# Changing a minibinder against a Marinobacter phospholipid transport protein

The target was the phospholipid transport system transporter-binding protein from Marinobacter, or possibly one domain of it.

Target sequence: MALAAAATAEVIQDGPVLRVRGVLDVAGAMAVRASGEALIRAGSGPLTIDLGESPVAHSAALSLFLCWQRCAQSQQRPLNFVEVGESLRSLASLSGVDHYLSGFTAESH

Starting minibinder sequence: NEVDEEVRKLQNFLRALYNDVEAELGDPSLRRAVRKLILAFLKEIAGKYGKEIVKRIADFLAEDLGIDPAAIERVLQ

Predicted structure:
Amino acid sequence: MALAAAATAEVIQDGPVLRVRGVLDVAGAMAVRASGEALIRAGSGPLTIDLGESPVAHSAALSLFLCWQRCAQSQQRPLNFVEVGESLRSLASLSGVDHYLSGFTAESH
Amino acid sequence: NEVDEEVRKLQNFLRALYNDVEAELGDPSLRRAVRKLILAFLKEIAGKYGKEIVKRIADFLAEDLGIDPAAIERVLQ
Repeated sequence: MALAAAATAEVIQDGPVLRVRGVLDVAGAMAVRASGEALIRAGSGPLTIDLGESPVAHSAALSLFLCWQRCAQSQQRPLNFVEVGESLRSLASLSGVDHYLSGFTAESH
Repeated sequence: NEVDEEVRKLQNFLRALYNDVEAELGDPSLRRAVRKLILAFLKEIAGKYGKEIVKRIADFLAEDLGIDPAAIERVLQ
């Protein structure tokens, strides 16, 4: 229960929602990748990734989300991102990955 | 030691990104996007880590992941 404040980011599960907290720069993304994948593997059915408490856009976050999306796909779990900030949406579009991350496109195309 | 451990952490993340995304999806557009994200990751490392770590990650990208060495050098300029 006593989580050390050693990592810049955390991921925790609240039922069908994985909440991401903190900054997902290189260090943050590395800190949460494996634990997020473990949470994805531990259950079944759709999951939602809530980014509302991690508002800062970094390209490392997109790399992380692709890893999580891949993990969820291998577990046949639909994965959807919510509370995606406009800066992060723009970065995903510029990086060419928004179409691979459900919830990153503003509206249906 | 600390340098070796940090290099290992960085390599593991990059390998997971590269192998898990490219190997199973086979999508040329996704492959291009992932390579750009890997280079963006390297650029962020170059701003935050010492030269030894940056060099070892750059070598890893070229030798293990097959990233174009010219693109790597351009990022590190």

All structures and outcomes here came from computer prediction, and real binding may differ.

Trial 1. The change F13->V made the modelled interaction much weaker than in the parent, meaning the best design so far, here the starting one. From the binder's first helix, F13 had rested against target A29, M30, R33, S63 and L64. With valine, the binder could not be placed reliably. A short, branched side chain probably could not fill the space that the ring had occupied.

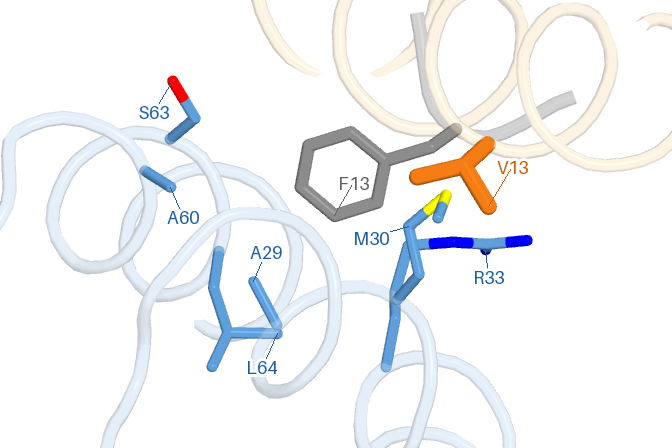
F13->V laid onto the parent's pose near target A29, M30, R33, S63 and L64, with the old side chain gray, the new one orange and target residues blue. Here and below, any dashes link polar atoms that lie close in one sampled model; some don't hold up in repeat predictions, and the text doesn't count them.

Trial 2. With F13->L/A33->E, the modelled interaction again became far weaker, and no dependable arrangement emerged. Leucine kept position 13 hydrophobic but lacked the broad, flat ring. In the binder's second helix, A33 had lain against target G96, where a long, charged glutamate may have been hard to fit. Either change could have been responsible.

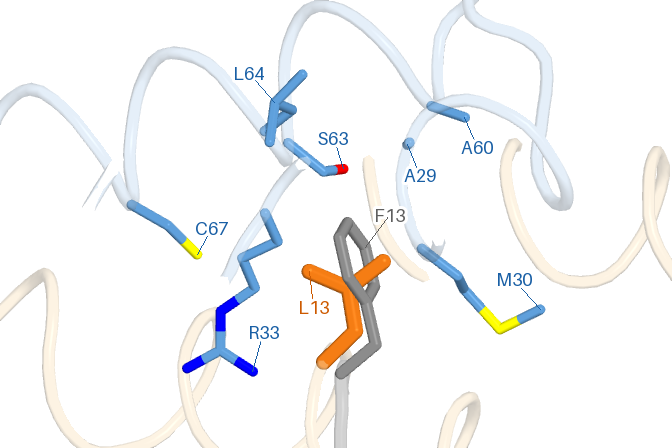
F13->L among target A29, M30, R33, S63 and L64.

Trial 3. L25->G weakened the modelled interaction. This binder loop position made no lasting contact with the target before or after, yet binder A16 lost its contact with target R33. The effect was presumably indirect: glycine may have loosened the loop that connects the first two helices.

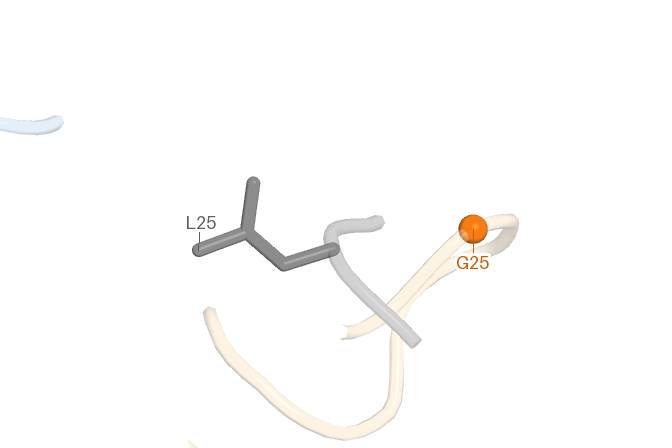
L25->G, with the old binder laid onto the new pose and no target residue close enough to draw.

Trial 4. N12->D/L30->F/Y49->L strengthened the modelled interaction, and this design became the parent. In the second helix, binder L30 had touched target Y100 and made a backbone hydrogen bond to it. F30 lost that bond but reached both L66 and Y100, a hydrophobic surface well suited to a ring. Binder position 12 only grazed target R33 in either form. Loop residue 49 exchanged faint contact with target V26 and M30 for packing against target L3.

Elsewhere, binder E6 gained contacts with target A2 and L3, and binder E44 with target H58. Binder D27 stopped packing against target Y100, and binder K48 lost its salt bridge to target D25. The new ring was a plausible source of the gain, but it was not tested alone.

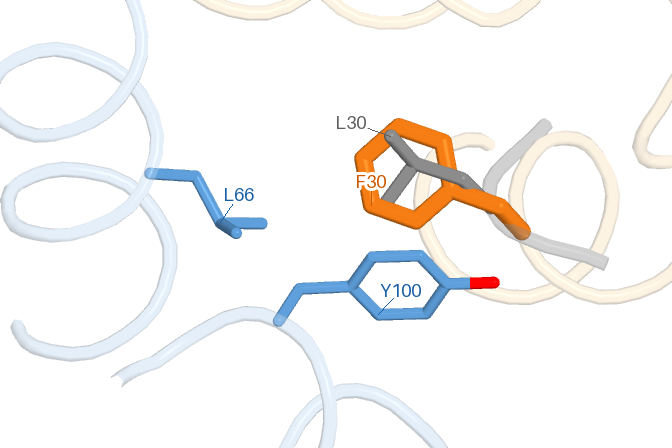
L30->F beside target L66 and Y100.

Trial 5. The modelled interaction was much weaker after F13->Q. Glutamine touched only target V26 and M30, and the binder shifted. Binder K36 and L37 found target S95 and V97, while binder E6 and L10 lost their contacts. A flexible, polar side chain apparently could not hold the first helix where phenylalanine had held it.

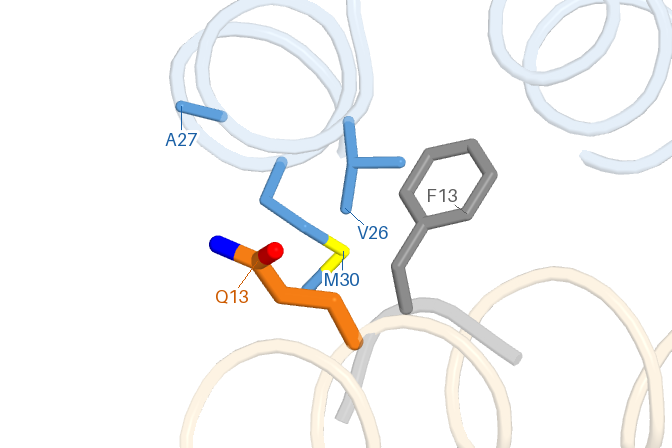
F13->Q near target V26, A27 and M30, with the old binder laid onto the new pose.

Trial 6. E24->N gave a stronger modelled interaction and was carried forward. In the parent, this binder loop glutamate only brushed target Q73, and asparagine had no persistent contact at all. Binder N19 gained contact with target R70, while binder E6 lost a hydrogen bond to the backbone of target L3. These contacts did not clearly explain the gain. Asparagine, which is common in turns, may have suited the local backbone.

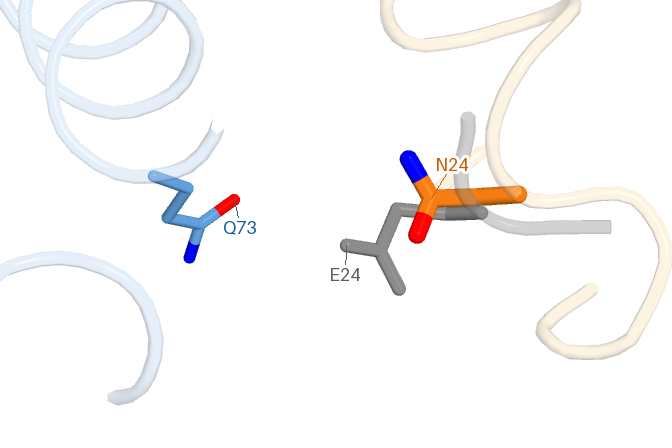
E24->N near target Q73.

Trial 7. A23->D left the modelled interaction about the same, so the parent was retained. At the end of the binder's first helix, alanine had scarcely reached target R70, whereas aspartate formed a salt bridge with it. Charged groups give up favorable contacts with water when they pair, which may explain why the bridge brought no clear benefit.

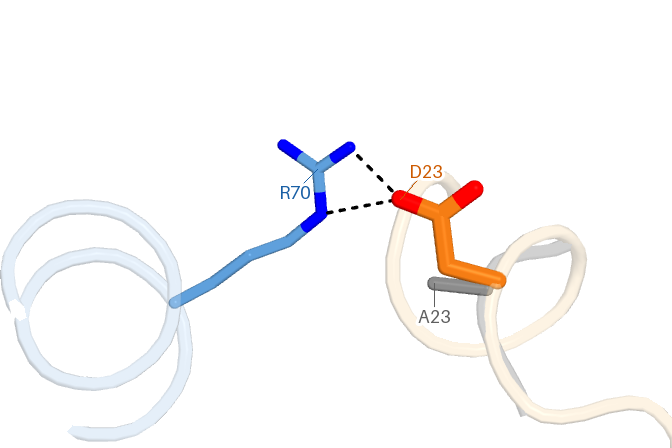
A23->D beside target R70.

Trial 8. L17->D/D20->E/S29->V sharply weakened the modelled interaction. In the first helix, binder L17 had nestled against target S63, L66 and C67, but aspartate made only glancing contacts. Binder E20 kept contact with target R70 and added a salt bridge, while binder V29 just brushed target Y100. Binder F13, A16 and N19 each lost a contact, although F13 gained a backbone hydrogen bond to target R33. Putting a charge on the largely nonpolar patch beneath position 17 was the likeliest cause, though it was not isolated.

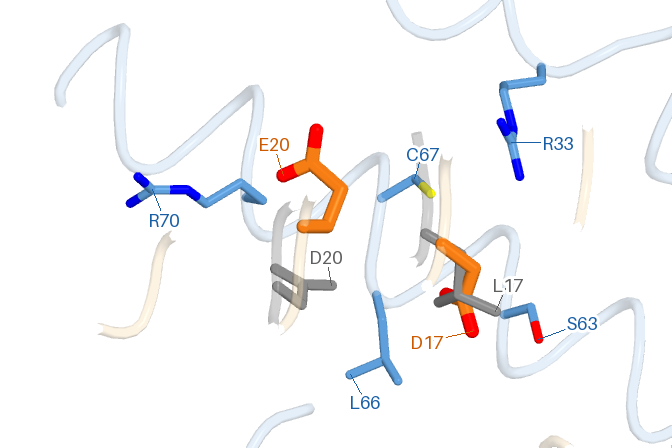
L17->D/D20->E with target R33, S63, L66, C67 and R70.

Trial 9. On its own, L17->K made the modelled interaction far weaker and left the binder's position uncertain. Lysine has a long hydrocarbon stem, but it ends in a charge that target S63, L66 and C67 could not balance. Together with the aspartate variant, this suggested that the site disfavored charge of either sign.

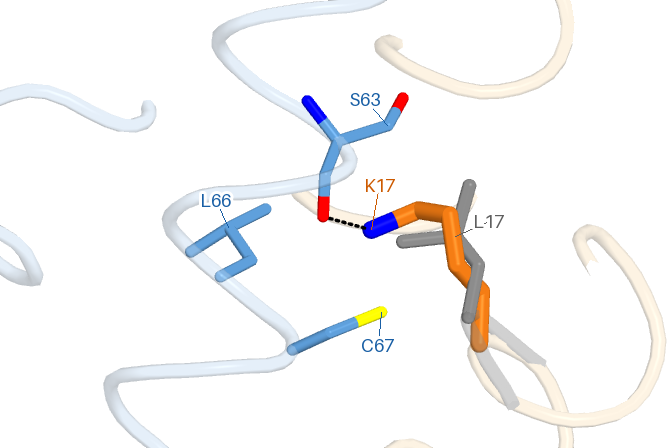
L17->K beside target S63, L66 and C67.

Trial 10. A much weaker modelled interaction followed A16->E/D20->I/L37->V. Binder residue 16 left target R33 for a salt bridge with R70, and binder I20 touched target L66 as well as R70. In the second helix, residue 37 moved from target L62 to S63, L66 and V97. Other contacts appeared, but binder D27 lost its hydrogen bond to target Y100, binder F30 lost target L66, and binder F41 lost target M30. The new contacts seemed to come at the expense of established ones, and no single change could be blamed.

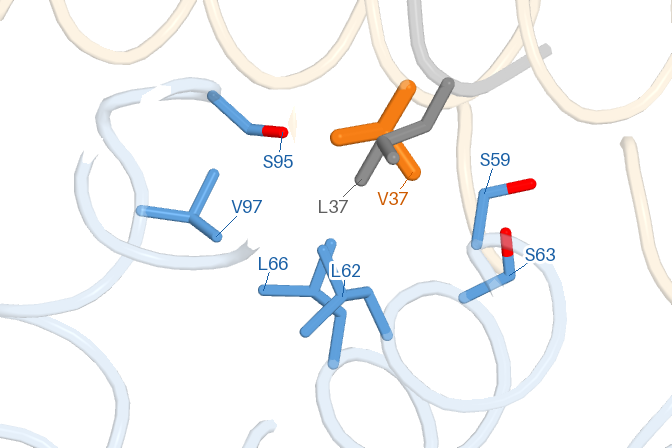
L37->V among target L62, S63, L66 and V97.

Trial 11. E6->H/E44->R/I45->Q left the modelled interaction far weaker, with no trustworthy placement of the binder. In the parent, binder E6 had no stable contact and binder I45 only skimmed target V26. Binder E44, in the second helix, had lain against target V26 and H58 and hydrogen-bonded to the histidine. Reversing its charge may have spoiled that arrangement, or the polar glutamine may have disturbed the binder's own packing.

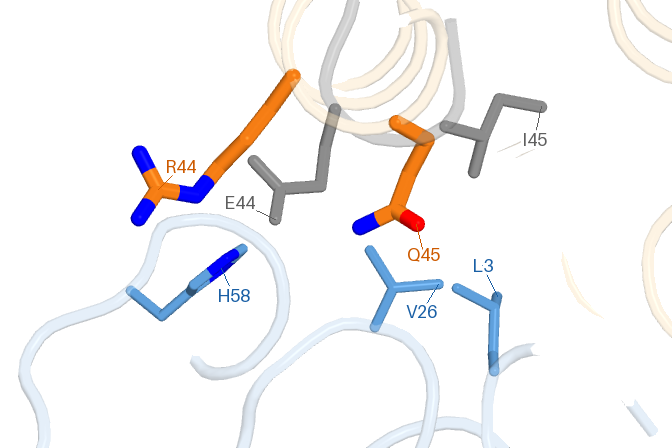
E44->R/I45->Q laid onto the parent's pose near target L3, V26 and H58.

Trial 12. The modelled interaction weakened with K9->I/L10->I/A16->D, all in the first helix. Binder I9 settled against target M30, but residue 10 lost that contact and only grazed target L3. Binder D16 formed a salt bridge with target R33 while also approaching the negative charge of target E37. Binder F13 traded target A29 for C67. Repulsion and altered packing may have outweighed the new bridge.

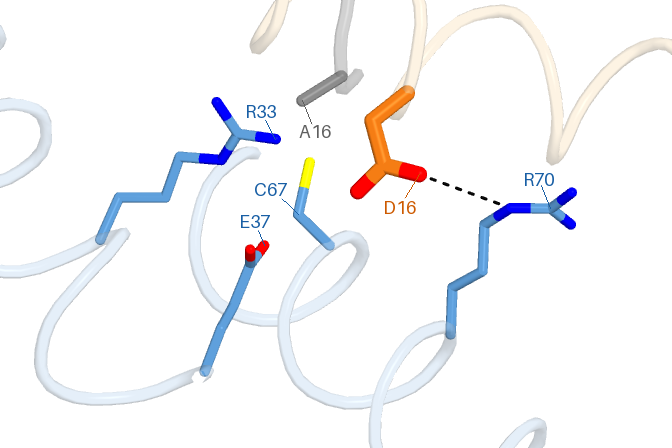
A16->D with target R33, E37, C67 and R70.

Trial 13. L10->K/A16->S produced a much weaker modelled interaction. Binder K10 still lay against target M30, but brought a charge to a hydrophobic contact. Binder S16 touched target R33, C67 and R70 only lightly, where alanine had sat firmly against R33. Binder F13 lost target A29, binder L17 lost target C67, and binder E44 came close to the like-charged target D25. Serine also favors helices less than alanine does, so both changes may have unsettled the first helix.

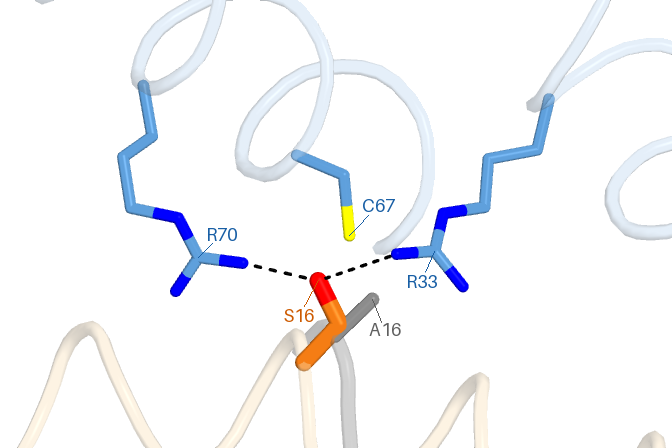
A16->S near target R33, C67 and R70.

Trial 14. F13->L/F30->T greatly weakened the modelled interaction, and the complex could not be predicted with confidence. Two binder rings were removed together: F13 from the site around target M30 and L64, and F30 from target L66, V97 and Y100. The smaller replacements probably covered too little surface, although their effects could not be separated.

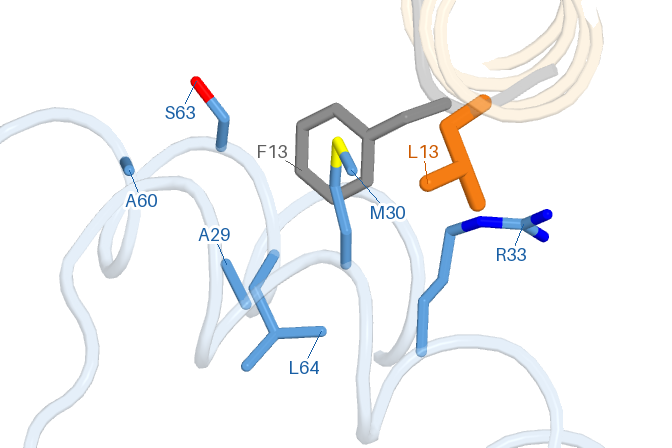
F13->L laid onto the parent's pose near target A29, M30, R33, S63 and L64.

Trial 15. After L17->V/L37->F, the modelled interaction was far weaker and the binding geometry unresolved. Both binder positions stayed hydrophobic, so shape was the likely difficulty. Valine may have been too short to span target S63, L66 and C67, while phenylalanine may have crowded the space where leucine had met target L62.

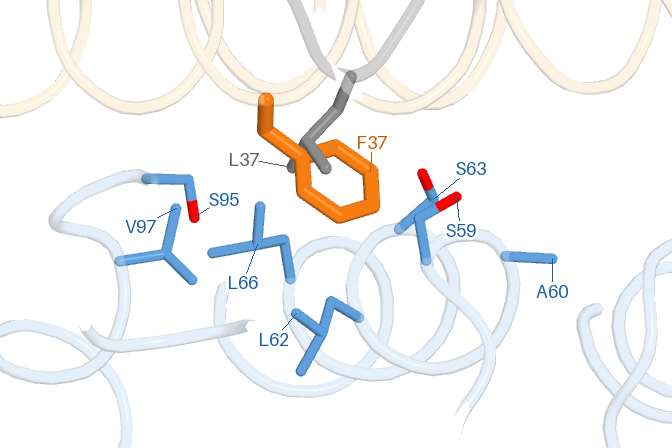
L37->F among target S59, L62, S63, L66 and V97.

Trial 16. A16->K/A33->M also made the modelled interaction much weaker, without a credible docked structure. Binder A16 had rested on target R33, and binder A33 had lightly touched target S95, G96 and V97. Lysine would bring a positive charge near the arginine, and methionine would add bulk close to the target backbone. Either could have hindered close approach.

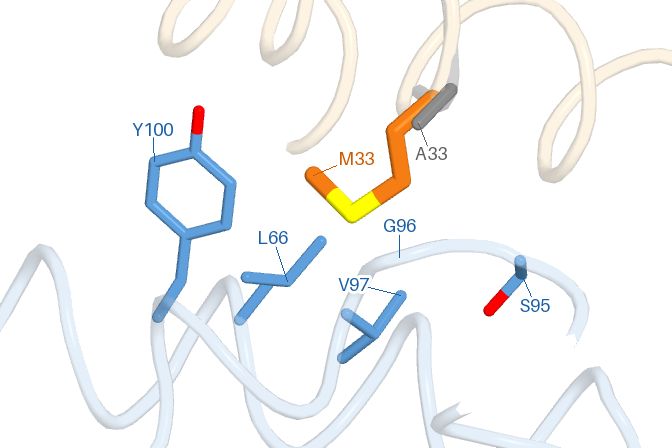
A33->M near target S95, G96, V97 and Y100.

Trial 17. With F13->N/A23->E/L37->F, the modelled interaction became far weaker, and the binder had no reliable position. Small, polar asparagine replaced the ring whose loss had already proved costly in trials 1 and 5, which could have been enough. That obscured any effect of binder E23 near target R70, or of binder F37 near target L62.

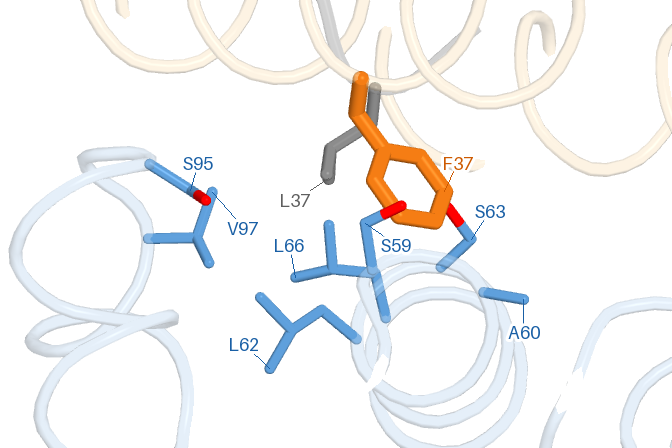
L37->F laid onto the parent's pose near target L62, S63, L66 and V97.

Trial 18. N19->R/D20->V made the modelled interaction stronger, and both changes entered the parent. In the first helix, binder R19 kept contact with target R70, while V20 touched target L66 as well as R70. Binder A23 and A33 gained firmer contacts with target R70 and G96 respectively, although binder L37 lost target L62. Valine plausibly extended the hydrophobic face over the leucine and the arginine's hydrocarbon stem. However, isoleucine had made the same contacts in the much weaker design of trial 10, and neither change here was tested alone.

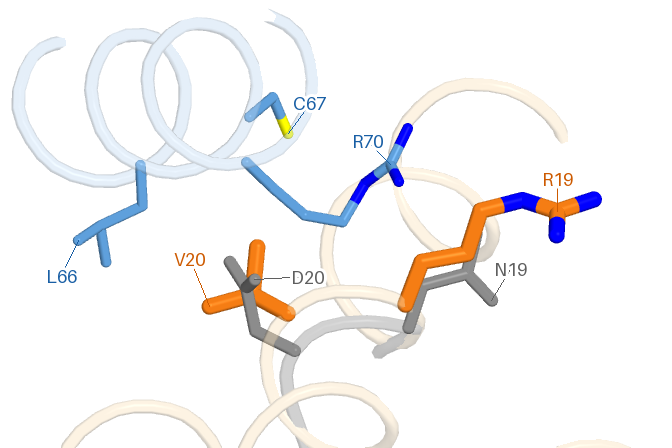
N19->R/D20->V with target L66, C67 and R70.

Trial 19. L10->V/F30->W weakened the modelled interaction. Binder V10 still touched target M30, and binder W30 still reached target L66, V97 and Y100. However, binder L17 lost target L66, and binder A33 lost target G96. The larger ring may have pushed its neighbors away, or the shorter valine may have seated the first helix less well.

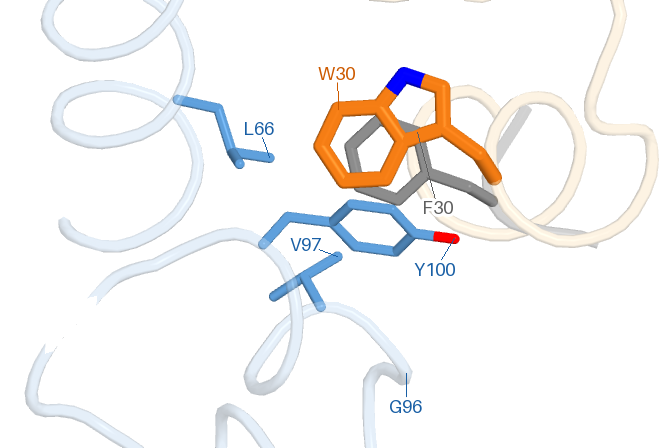
F30->W with target L66, G96, V97 and Y100.

The best design overall came from trial 18 and carried N12->D/N19->R/D20->V/E24->N/L30->F/Y49->L. Its interface was predicted with confidence, and its modelled interaction was much stronger than that of the starting design.

Final minibinder sequence: NEVDEEVRKLQDFLRALYRVVEANLGDPSFRRAVRKLILAFLKEIAGKLGKEIVKRIADFLAEDLGIDPAAIERVLQ

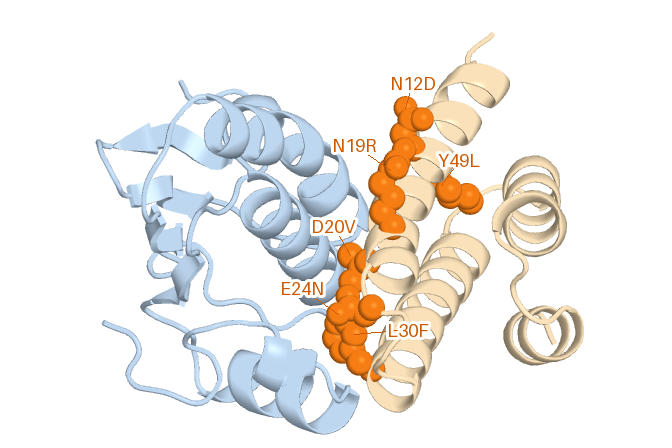
The whole final complex, with the target pale blue, the binder pale orange and side chains that differ from the start shown as orange spheres.

For this target, the predictions favored closely fitted hydrophobic side chains on two binder helices. The clearest preferences were for phenylalanine at binder position 13, against target A29, M30, R33, S63 and L64, and uncharged leucine at 17, against target S63, L66 and C67. With less certainty, they favored binder L10 on target M30, V20 beside R19 over the target's L66 and R70 patch, and F30 on target L66, V97 and Y100. Small alanines suited binder positions 16 and 33, facing target R33 and G96. Binder F41 and E44 covered target V26, and binder D27 hydrogen-bonded to target Y100. In the connecting loop, asparagine was favored over glutamate at 24, and leucine over glycine at 25.

The predictions argued against smaller or polar residues at binder position 13 and charge at 17. Designs with larger residues at 16, 33 or 37 also fared poorly, though always alongside other changes. No design that added a salt bridge to target R33 or R70 was predicted to bind more strongly than its parent.